# Side-chain recognition between a minibinder and an Actinocorallia kinase

The target is a serine/threonine protein kinase from Actinocorallia, possibly a single domain of the full protein. The site combines loops and helices, with nonpolar, aromatic and charged side chains. The binder is a 67-residue miniprotein. All structures and binding effects here are computed, and confirming them would take experiments.

Target sequence: MDGWSAPGYTTIETLGEGAHGRVVAAVRDRDGRRVAVKYLTDPARRGAFAIEAGHLAAVRSRNVVRLLDHLEHGDAAALVMDHAPGRPLKELLAETGPLAPEAALLVFQGVLRALEATHRAGIVHRDLKPGNLLVGPKGEVTLIDFGIAVPTGTETDPIGTPAYMPPEQWQALPATPSWDLYAATAVFYECLTGGRPYPARYLAELAAQHLHSPVPDSGDPHLQPLVKAGLAKDPDARVHSAHALLRTVEILARRLYGLGWTRRGRPHFTPAPVPAPFALAA

Starting binder: MILLLEFLEKLKKAINPNKLKKVYIPANLSEEEISEIESLGYEVVDTGKSLEYEDEIYPLYRVKPKK

Mutations are always in the binder, and residues numbered above 67 belong to the target. Each design is built on, and compared with, the best design so far.

## 1. F7V and Y58L

For F7V with Y58L, the predicted verdict is a loss. Originally, Phe7 in the binder's helix rests against target Ala208, and Tyr58 on its fourth strand against Leu203. Both replacements are smaller, but the variant cannot be placed reliably on the target, so its contacts offer no explanation.

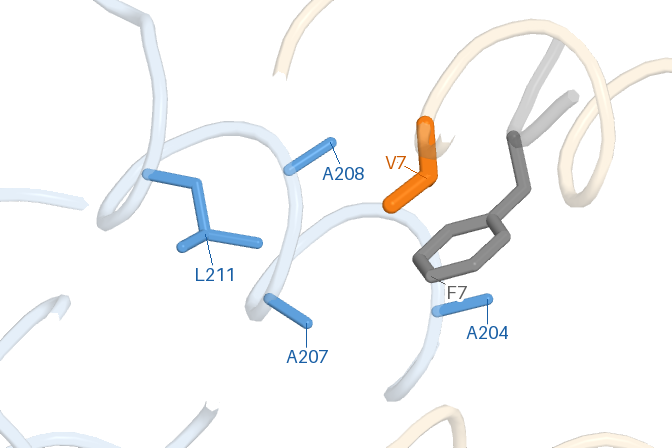
F7V near target Ala204, Ala207, Ala208 and Leu211, with the old side chain gray, the new one orange and target residues blue. In every panel, a dashed line is a polar contact in that particular model; a bond that most other predictions lack is treated as absent in the text.

## 2. K13P and K64I

K13P with K64I makes essentially no difference to predicted binding. Neither lysine, in the helix or the fourth strand, has a lasting target contact. Pro13 only grazes His212 and Ile64 stays out of the interface, which may explain the indifference. The starting binder remains the best design so far.

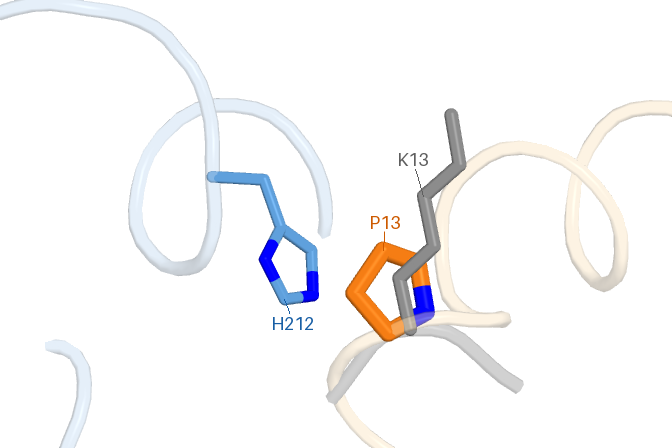
K13P beside target His212.

## 3. K10L and A27Q

The K10L, A27Q variant gains predicted affinity. In the helix, Leu10 lies against His212 as the lysine did, while loop residue 27 goes from no stable contact to brushing Ala204. Binder Lys13 also gains contact with His212, and Thr47 with Asp157. An uncharged side chain may settle more easily at position 10, though the two mutations share the credit. Both are carried forward.

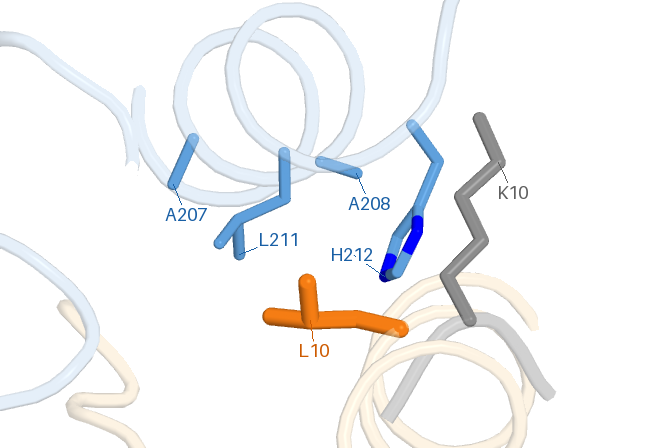
K10L among target Ala207, Ala208, Leu211 and His212.

## 4. Y24F and T47S

In the calculation, Y24F with T47S appears to compromise binding. Tyr24, on the first strand, sits against Asp157, Pro158, Trp170 and Ala172 and forms a backbone hydrogen bond with Trp170. Phenylalanine preserves all this but lacks the hydroxyl that hydrogen-bonds to Asp157. The smaller Ser47 also loosens a loop contact with that aspartate, so either mutation could be responsible.

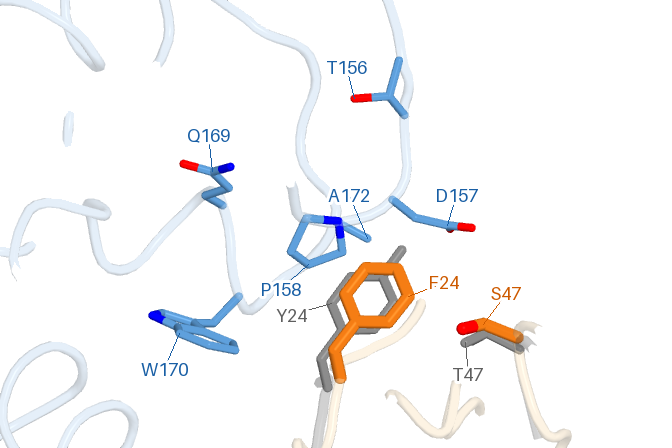
Y24F and T47S with target Asp157, Pro158, Trp170 and Ala172.

## 5. L51I and E52D

L51I with E52D is predicted to bring a large loss. Leu51, on the third strand, nestles among Pro158, Ile159, Pro162, Met165, Trp170 and Leu203. Isoleucine retains only Pro162, Trp170 and Leu203, suggesting that its branch near the backbone fits this hydrophobic pocket poorly. Residue 52 just skims Pro162 in either form. A salt bridge from binder Lys19 to Asp236 also disappears.

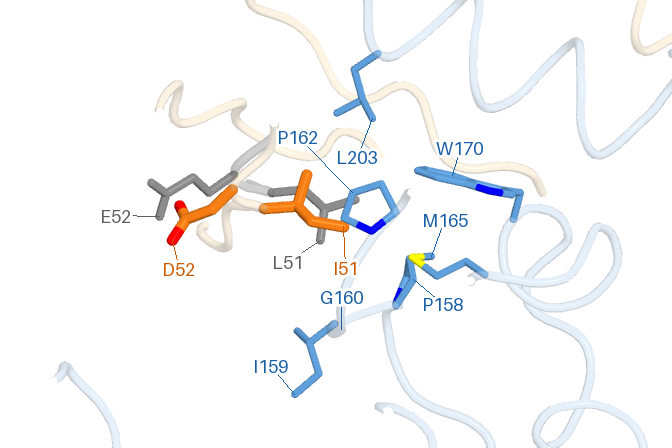
L51I and E52D near target Pro158, Ile159, Pro162, Met165, Trp170 and Leu203.

## 6. L60K and R62Q

L60K with R62Q makes modelled binding weaker. On the fourth strand, Leu60 covers Pro158 and Arg62 forms a salt bridge with Asp157. Gln62 gives up that bridge, while Lys60 makes its own and hydrogen-bonds to the Pro158 backbone. The new bonds apparently do not repay the losses, which include the nonpolar contact with Pro158 and binder Tyr24's hydrogen bond to Asp157.

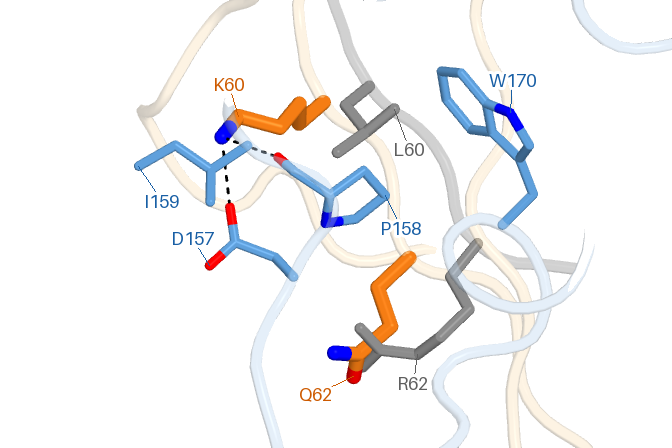
L60K and R62Q beside target Asp157 and Pro158.

## 7. F7I and A14T

The F7I, A14T variant gains greatly in predicted affinity. Both positions lie in the helix. Phe7, by now resting on Ala204, becomes an isoleucine with no persistent target contact. Ala14 merely grazes His212, whereas Thr14 hydrogen-bonds to it and fits against Gln171 and Leu211. Threonine's hydroxyl and methyl groups plausibly suit this mixed surface, although its effect is not isolated. Both mutations are carried forward.

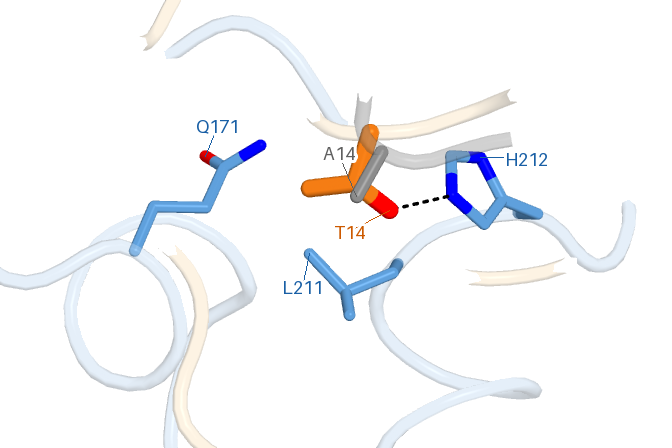
A14T with target Gln171, Leu211 and His212.

## 8. M1L and V23F

According to the model, M1L with V23F appears to impair binding. At the binder's N-terminus, Leu1 meets Tyr202 more fully than methionine did. On the first strand, Phe23 makes only glancing contacts around Trp170 and Gln171, as valine did. Binder Thr14, however, loses its Gln171 contact and His212 hydrogen bond, perhaps because the bulky ring disturbs the helix's seating.

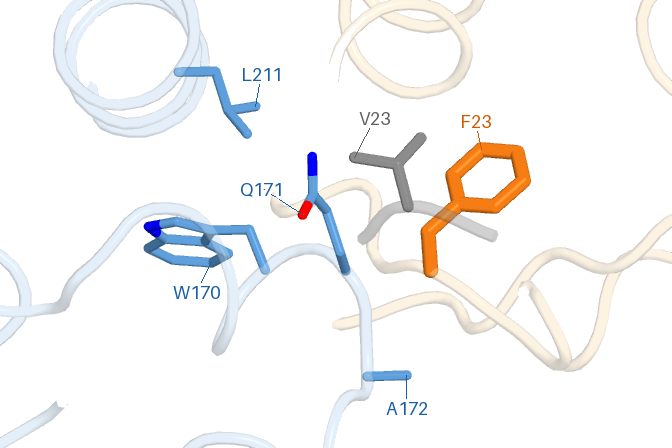
V23F near target Trp170, Gln171, Ala172 and Leu211.

## 9. M1G and Y24F

For M1G with Y24F, the computed verdict is a loss. Gly1 gives up a faint contact with Tyr202, and nearby contacts rearrange, with binder Ile2 leaving Ala204 and Glu205. Phe24 again keeps its packing but cannot hydrogen-bond to Asp157. Two losses with different partner mutations suggest that the tyrosine hydroxyl matters.

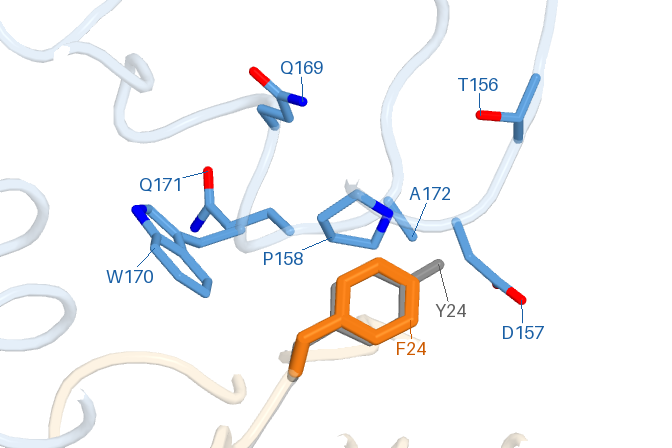
Y24F with target Asp157, Pro158, Trp170 and Ala172.

## 10. K13Y and Y53L

K13Y with Y53L makes predicted binding much weaker. Tyr53, on the third strand, lies against Pro162, Tyr202, Leu203 and Leu206 and hydrogen-bonds to Arg196 and the Ala200 backbone. Leucine, shorter and without a hydroxyl, keeps only Leu203 and Leu206, making it the likelier cause. Tyr13 touches His212 as lysine did, although neighboring Thr14 loses its hydrogen bond there.

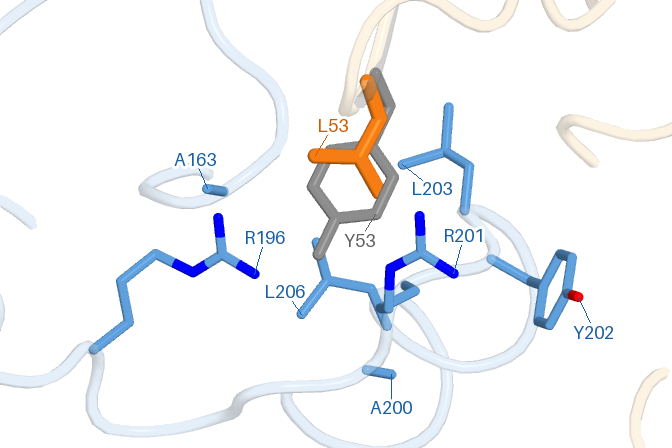
Y53L among target Arg196, Ala200, Tyr202, Leu203 and Leu206.

## 11. K13R and L51I

The K13R, L51I variant loses predicted affinity. Arg13 preserves both the positive charge and the His212 contact. Ile51 holds Pro158, Pro162 and Met165 but lets go of Ile159, Trp170 and Leu203. The surviving contacts differ from those in design 5, yet in both cases isoleucine reaches only part of the pocket, pointing to shape as the problem.

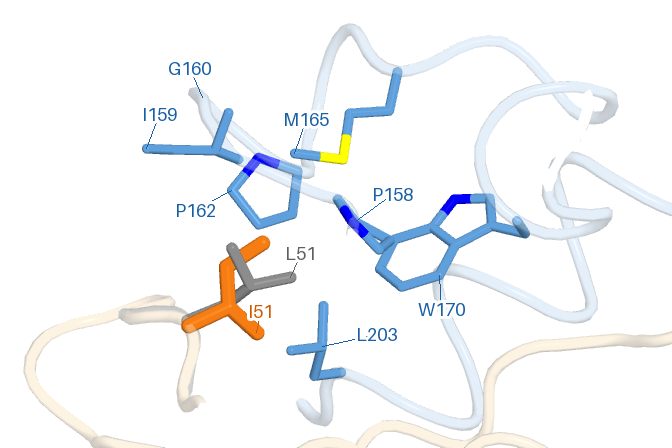
L51I among target Pro158, Ile159, Pro162, Met165, Trp170 and Leu203.

## 12. L10K and V23I

In the calculation, L10K with V23I appears to compromise binding severely. Leu10 now rests on Ala208, and the restored lysine lies against His212 instead, while binder Lys13 and Ile2 lose their target contacts. Ile23, like valine, stays at the fringe of Trp170 and Leu211. Together with design 3, this suggests a preference for leucine at position 10, though neither comparison tests it alone.

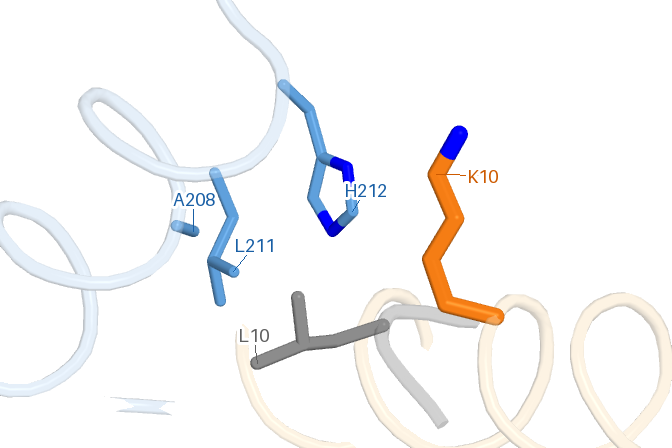
L10K near target Ala208, Leu211 and His212.

## 13. K49R and Y53E

For K49R with Y53E, the predicted verdict is a large loss. In its loop, Arg49 maintains lysine's salt bridge to Asp157. Glu53 forms a salt bridge with Arg196 and still touches Pro162 and Leu203, but loses Tyr202, Leu206 and the bond to the Ala200 backbone. A charge pair seems a poor substitute for a ring amid so many nonpolar neighbors.

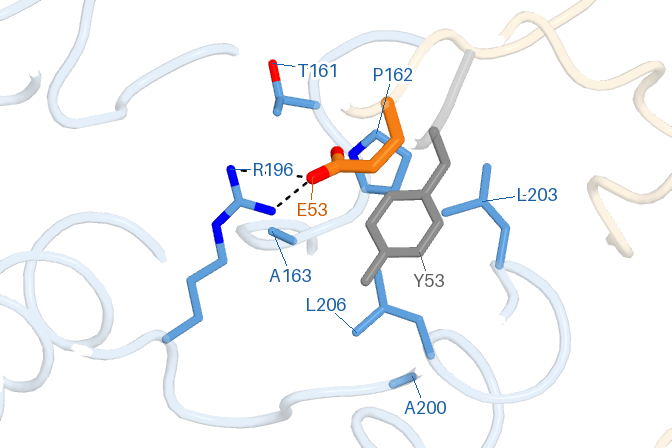
Y53E with target Pro162, Arg196, Ala200, Leu203 and Leu206.

## 14. K49Y and E54Y

K49Y with E54Y weakens modelled binding. Each mutation removes a salt bridge from a binder loop. Tyr49 still touches Asp157 but has no charge to pair with it, and Tyr54 trades glutamate's bridge to Arg196 for a hydrogen bond and contact with Arg201. Charge complementarity probably serves these positions better than aromatic bulk.

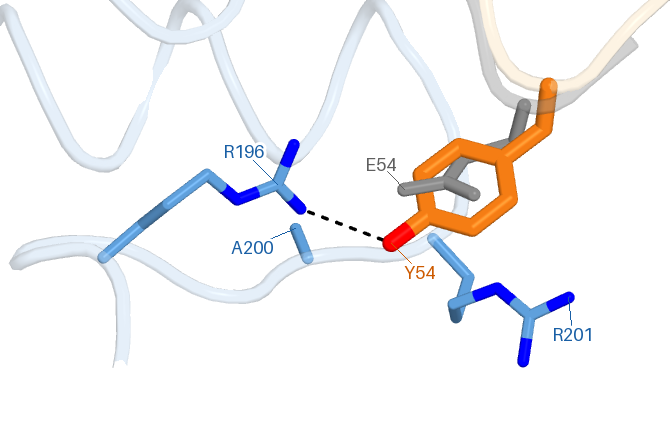
E54Y beside target Arg196, Ala200 and Arg201.

## 15. L8I and L20K

The L8I, L20K variant gains predicted affinity. Helix position 8 has no stable target contact with either side chain. Loop residue Leu20 touches Gln171 and Leu173, while its lysine replacement makes no lasting contact. The contacts do not account for the gain. Both mutations are kept.

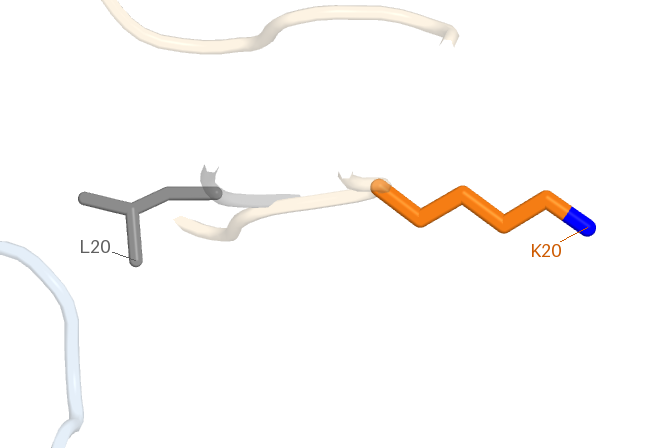
L20K, with the old binder superimposed on the new pose and no target residue near enough to draw.

## What the target asks of a binder

Design 15 is the best overall, combining F7I, L8I, K10L, A14T, L20K and A27Q. Its interface is modelled with confidence, and its predicted binding is far better than that of the starting binder.

Final binder: MILLLEIIELLKKTINPNKKKKVYIPQNLSEEEISEIESLGYEVVDTGKSLEYEDEIYPLYRVKPKK

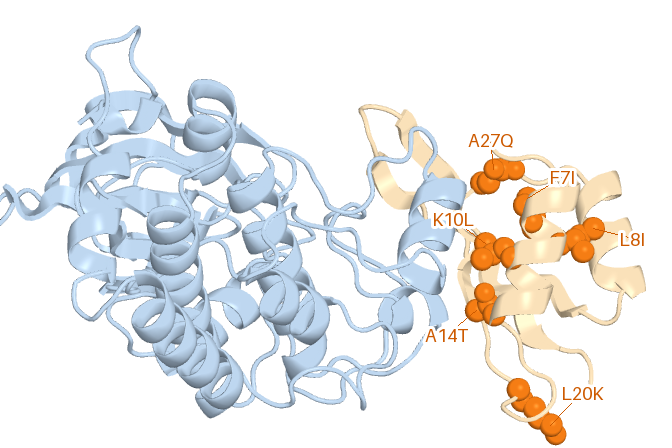
The final complex, with the target pale blue, the binder pale orange and side chains that differ from the start as orange spheres.

Because mutations come in pairs, preferences at single positions remain inferences. The predictions favor a core of three binder strand residues: leucine at 51 to fill the pocket around target Met165 and Trp170, tyrosine at 53 to combine packing with hydrogen bonds to Arg196 and Ala200, and tyrosine at 24 to offer a hydroxyl to Asp157.

Around this core they favor positive charges at binder positions 49 and 62 facing Asp157, a negative charge at 54 facing Arg196, and leucine at 60 over Pro158. On the helix, they favor leucine at 10 against Ala208 and threonine at 14 bonded to His212.

The predictions argue against isoleucine at 51, losing the ring at 53 or the hydroxyl at 24, lysine at 10, a bulky ring at 23, and trading the flanking salt bridges for neutral contacts.